# Side-chain changes in a nanobody designed against a glutathione S-transferase domain protein

Target, a glutathione S-transferase domain protein from Rhodobacterales: MTAPDARLTVIQRPLSGNCWKVRLCLAEVQRPYRTVAPEDLPEAAFSRFSRRRRIPVLLEEGRPPLEESAAILLRLARGTDLLPERFGDVVLSWLIWDQAELSKPLALPRHYARTGQSGARAEEIARLRQEAHAGLAFLDGWLSARDWLAGDGFTVADLGLHCYVALAGEGGTDIAPYPAVRAWLDRIRARPRWQPLTA

Starting nanobody (VHH): QVQLQESGGGLVQAGGSLRLSCAASGNLSTFILVGWYRQAPGKEREFVAAILSNGVAAYADSVKGRFTISRDNAKNTVYLQMNSLKPEDTAVYYCASDSRKYWGQGTQVTVSS

The site combines the target's strand residues T9, R34, V36 and L59, loop residues R7, L41, P42, E60 and E61, and helical residues E39, D40, A44, A45, R48 and F49. The starting nanobody meets it with all three CDRs and part of its framework. Numbering is sequential along each chain and follows no antibody scheme.

All structures, and all verdicts on whether a change strengthens or weakens binding, come from computation and not from measurement. Each variant is built on and compared with the reference, the best design up to that point.

## L33V+D98G

Next to the starting design, L33V+D98G is predicted to bind better. In CDR1, L33 rests on the target's P42, whereas V33 lies against L41. In CDR3, D98 has no steady contact, and G98 skims the target's E39 to P42.

The binder's A50 now meets P42 and its L52 meets T9, while its S29, T30 and S53 lose their hydrogen bonds to the target's R34. Removing a negative charge near the acidic E39 and D40 may help, but the two changes cannot be separated. Both enter the reference.

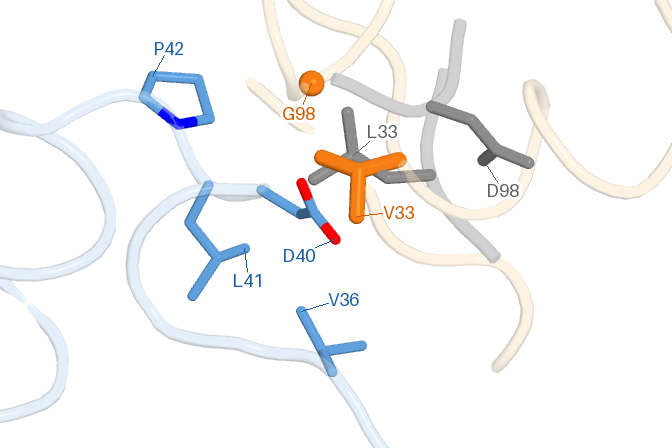
L33V+D98G beside target V36, D40, L41 and P42, with old side chains gray, new ones orange and target residues blue. The close-ups each come from a single predicted structure, whose polar contacts are dashed; some don't hold up in repeat predictions, and the text doesn't count them.

## N54V

N54V appears to hurt predicted binding badly. In CDR2, N54 forms hydrogen bonds with the target's T9 and with the backbone of R7 and L59. Valine lies against R7 and T9, but its side chain cannot make such bonds, which probably explains the loss.

The binder's Y37, F47 and V56 also lose contacts, and new hydrogen bonds to the target's R34 and E39 do not compensate. The reference keeps N54.

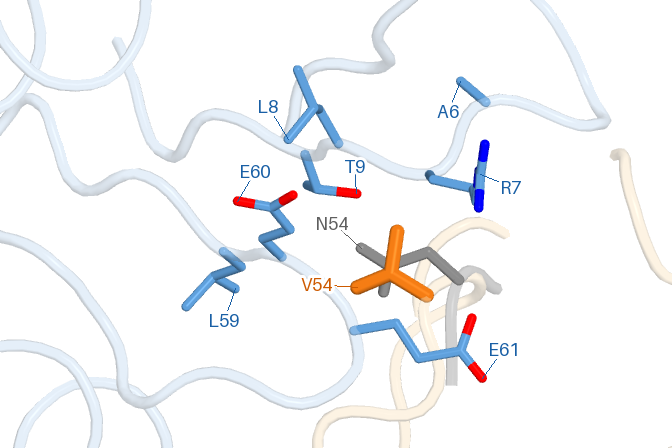
N54V with target A6 to T9 and L59 to E61.

## N54Q+G98S

Against the reference, N54Q+G98S is expected to lose on binding by a wide margin. No reliable complex emerges, so the new contacts are unknown. Glutamine keeps the amide of N54 but may place it too far out for the same hydrogen bonds, and serine adds a side chain close to the target's E39 to P42. Either could be responsible, and neither is kept.

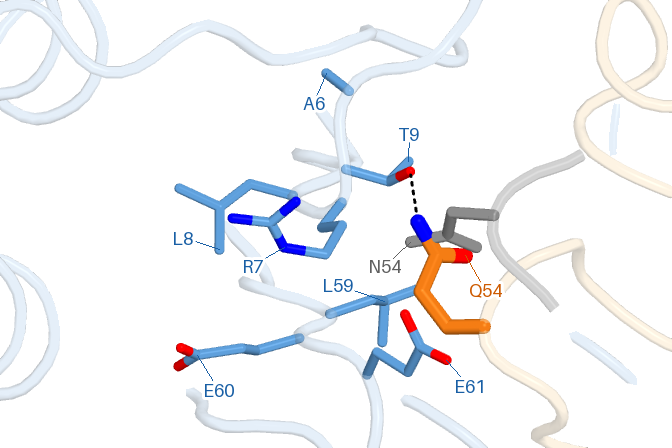
N54Q with target R7, T9, L59 and their neighbors.

## S53W+G98R

The S53W+G98R variant is modelled as binding far worse than the reference, and its position on the target is uncertain. In the reference, S53 in CDR2 only grazes the target's P4 and R34, and G98 only grazes E39 to P42. Arginine might seem suited to the acidic E39 and D40, but both replacements are large and either may lack room. The pair is dropped.

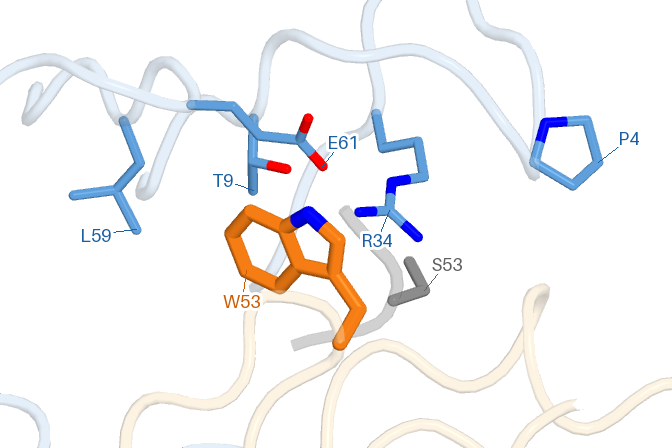
S53W with target P4, T9, R34, L59 and E61.

## A58W

A58W alone seems to cause a large drop in predicted binding. The methyl group of A58, in CDR2, sits against the target's helical A45 and F49. With tryptophan, the binder cannot be placed with confidence, which suggests that this spot has no space for an indole ring. Alanine stays.

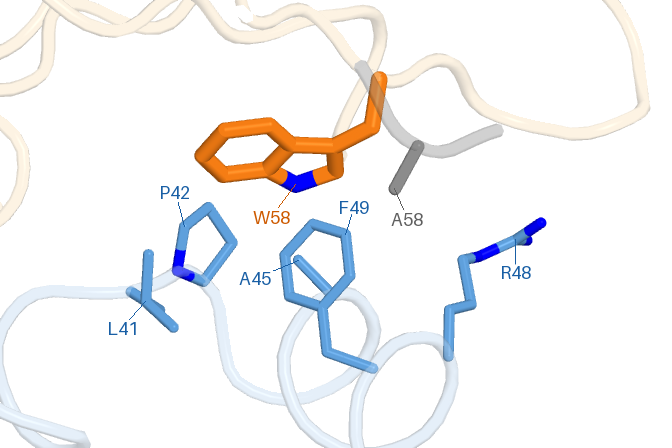
A58W with target L41, P42, A45, R48 and F49.

## A57T+S99G

Compared with the reference, A57T+S99G likely wins on computed binding. CDR2 position 57 brushes the target's F49 as either alanine or threonine. In CDR3, S99 has only slight contact with the target's D40, whereas G99 forms a backbone-to-backbone hydrogen bond with it. The binder's F47 loses contact with the target's A45.

Glycine may let the loop adopt a shape that pairs the backbones, although no variant isolates its effect. Both changes are carried forward.

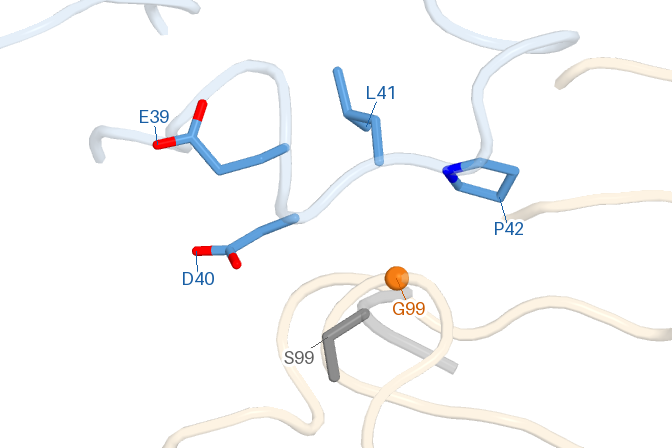
S99G with target E39, D40, L41 and P42.

## S53D

Next to the reference, S53D is predicted to bind much more weakly. Aspartate turns a glancing contact into a salt bridge with the target's R34. However, the binder's N54 loses its hydrogen bonds to the backbone of R7 and L59, and its V56 loses contact with E60.

The new charge pair may pull CDR2 out of position, costing more than it contributes. Serine is retained.

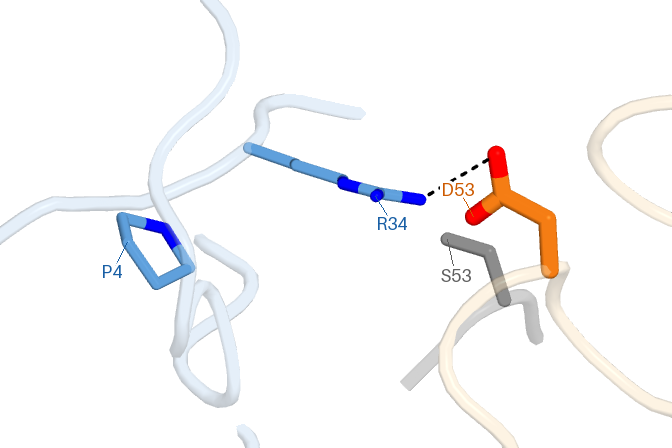
S53D with target P4 and R34.

## G55E+G99N

G55E+G99N appears to reduce predicted binding. CDR2 position 55 stays at the fringe of the target's E61, though glutamate brings a like charge near it. N99 rests against the target's D40 without the backbone hydrogen bond that G99 makes.

The binder gains hydrogen bonds to R34 through S29 and S53, and its I32 replaces V33 against V36, while its L52 leaves L41. Charge repulsion and the lost backbone bond are both plausible causes. Neither change is adopted.

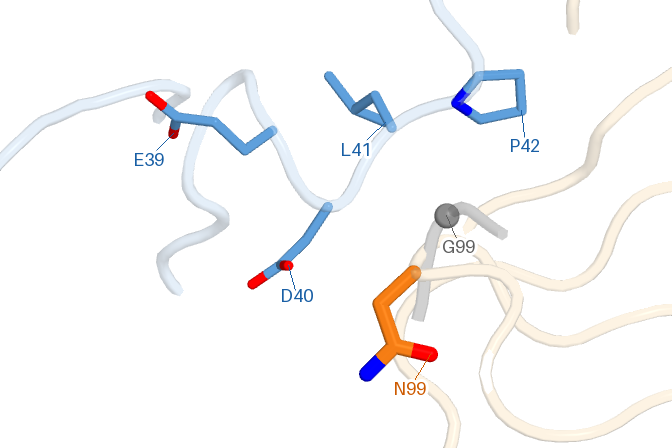
G99N with target E39 to P42.

## L52M+G99W

Against the reference, L52M+G99W is expected to lose heavily on binding, and it yields no dependable model of the complex. L52 in CDR2 nestles against the target's T9, L41 and F49, where the longer, unbranched methionine may fit less well. Tryptophan puts great bulk where G99 pairs with the backbone of the target's D40. The cause is unresolved, and the reference stands.

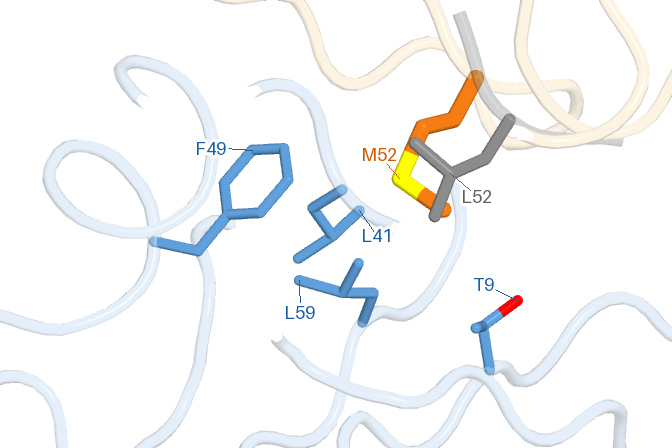
L52M with target T9, L41, F49 and L59.

## L52F+V56M

The L52F+V56M variant is computed to bind far worse than the reference, with no trustworthy binding geometry. The binder's L52 and V56 both contact the target's F49, and V56 also reaches L59 and E60. The replacements remain hydrophobic but are larger, so they may overfill a patch that is already well covered. Both are discarded.

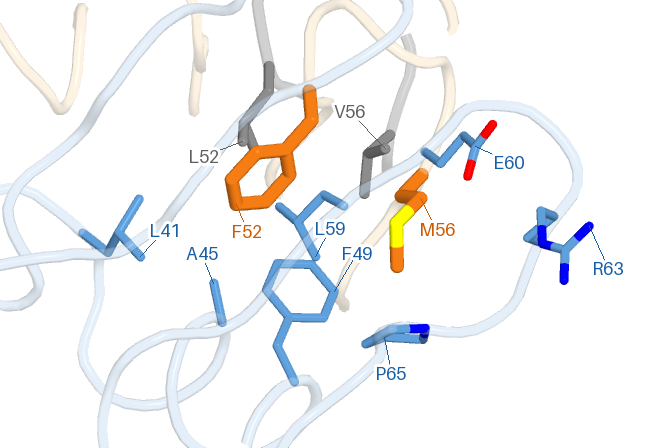
L52F+V56M with target L41, A45, F49, L59, E60, R63 and P65.

## S53Y+G99V

S53Y+G99V seems very damaging to predicted binding, and the binder's placement is again uncertain. Tyrosine puts an aromatic ring near the target's P4 and R34. The branched valine restricts the backbone at position 99 and may prevent pairing with the target's D40. Their separate effects are unknown, and neither is kept.

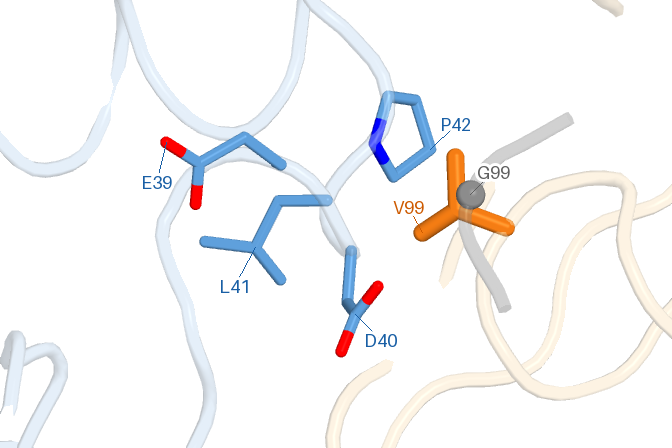
G99V with target E39, D40, L41 and P42.

## A50G+V56I

Relative to the reference, A50G+V56I likely suffers a large loss in computed binding. No credible complex is obtained. Glycine removes the CDR2 methyl group that touches the target's P42, and isoleucine adds a carbon where V56 meets the target's F49, L59 and E60. A gap at the first position or crowding at the second could explain the result. The reference is unchanged.

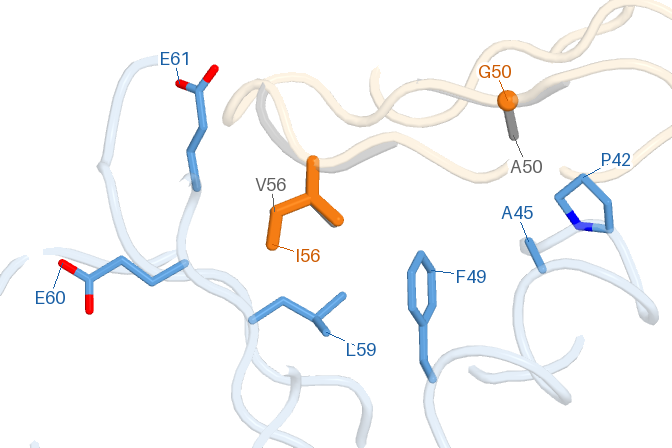
A50G+V56I laid onto the earlier design's pose, with target P42, A45, F49 and L59 to E61.

## R100G

Next to the reference, R100G is predicted to bind better. Neither arginine nor glycine at this CDR3 position makes a steady contact with the target, so contacts do not explain the gain. An indirect effect on the flexibility or charge of the loop is possible. R100G joins the reference.

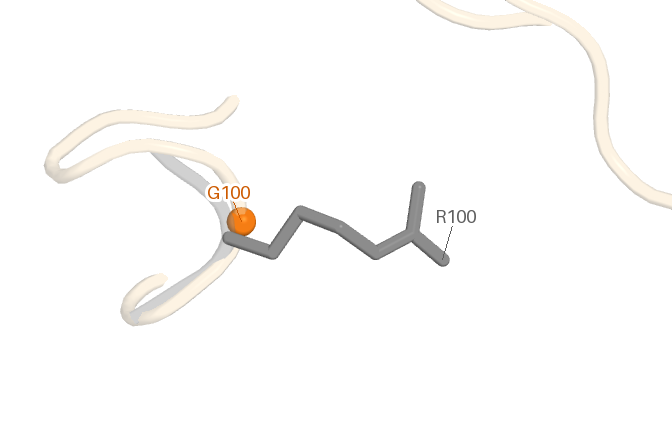
R100G, with no target residue close enough to be drawn.

## N54V+G99N

N54V+G99N appears to weaken predicted binding greatly. V54 lies against the target's R7, L8 and L59 and pairs with the backbone of E61, but lacks the side-chain hydrogen bonds of asparagine. N99 touches the target's D40 and bonds to the backbone of E39, replacing the backbone pairing with D40.

The binder's S29 and T30 gain hydrogen bonds to R34 and its A58 meets R48, while its V33, A50 and L52 lose contacts. The result agrees with that of N54V alone, and both changes are rejected.

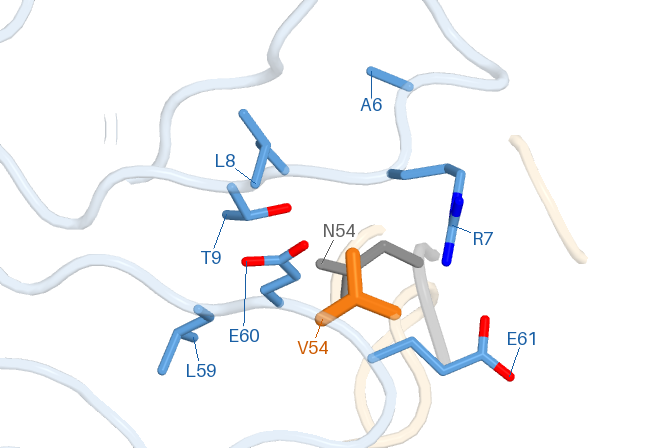
N54V with target A6, R7, L8, T9, L59, E60 and E61.

## L52M+V56I

Against the reference, L52M+V56I is expected to lose badly on binding, and no reliable arrangement is found. Both changes are conservative, yet they reshape the binder's surface over the target's L41, F49 and L59. Each also occurs in an earlier unfavorable pair, which suggests a shape-sensitive patch without showing which change is at fault. L52 and V56 remain.

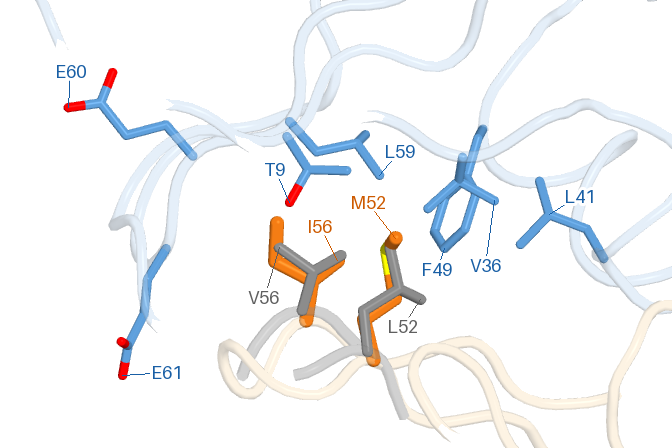
L52M+V56I with target T9, V36, L41, F49 and L59 to E61.

## T57F+A58M

The T57F+A58M variant is modelled as binding much worse than the reference, with its orientation unresolved. In the reference, T57 grazes the target's F49, and A58 sits against A45 and F49. Crowding at position 58 would be consistent with A58W, although the phenylalanine may also contribute. Neither change is retained.

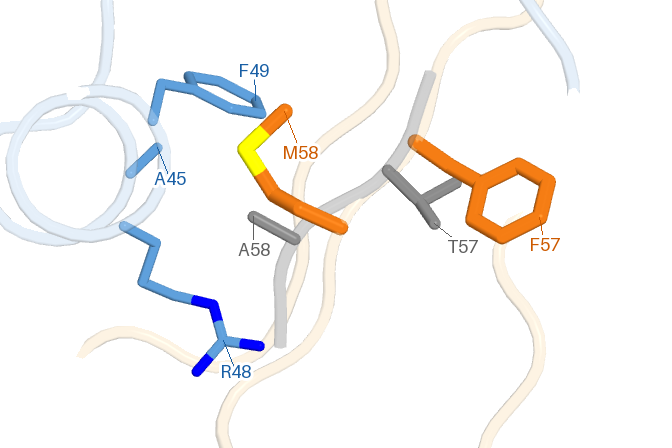
T57F+A58M with target A45, R48 and F49.

## Final design and the target's preferences

The best design overall carries L33V+A57T+D98G+S99G+R100G. It is predicted to bind far better than the starting nanobody, and its interface is modelled with confidence.

Final sequence: QVQLQESGGGLVQAGGSLRLSCAASGNLSTFIVVGWYRQAPGKEREFVAAILSNGVTAYADSVKGRFTISRDNAKNTVYLQMNSLKPEDTAVYYCASGGGKYWGQGTQVTVSS

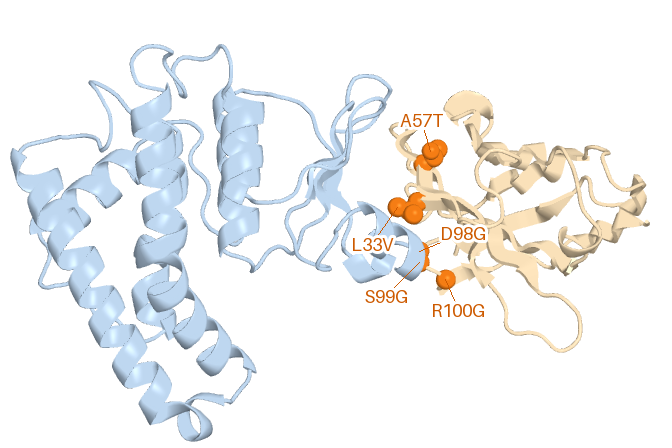
The whole final complex, with the target pale blue, the binder pale orange and side chains that differ from the start as orange spheres.

The predictions favor a compact, largely hydrophobic binder face. The binder's I32 and V33 cover the target's V36 and neighboring R34 and L41, and its Y37, F47 and A50 surround P42. Its L52, V56 and A58 converge on the target's F49. Leucine, valine and alanine are the favored residues there, though only position 58 is changed in isolation.

Polar contacts hold the edges. The predictions favor asparagine at binder position 54, bonded to the target's T9 and the backbone of R7 and L59. They also favor a CDR3 with glycines at 98 to 100, where G99 pairs with the backbone of the target's D40. The binder's Y59 backbone and D61 side chain engage the target's R48, but neither position is varied.

The predictions argue against added bulk at binder positions 52, 53, 56, 58, 98 and 99, with the caution that most of this evidence comes from paired changes. They also disfavor gaining a bond to the target's R34 at the expense of the N54 hydrogen bonds or the fit of CDR2.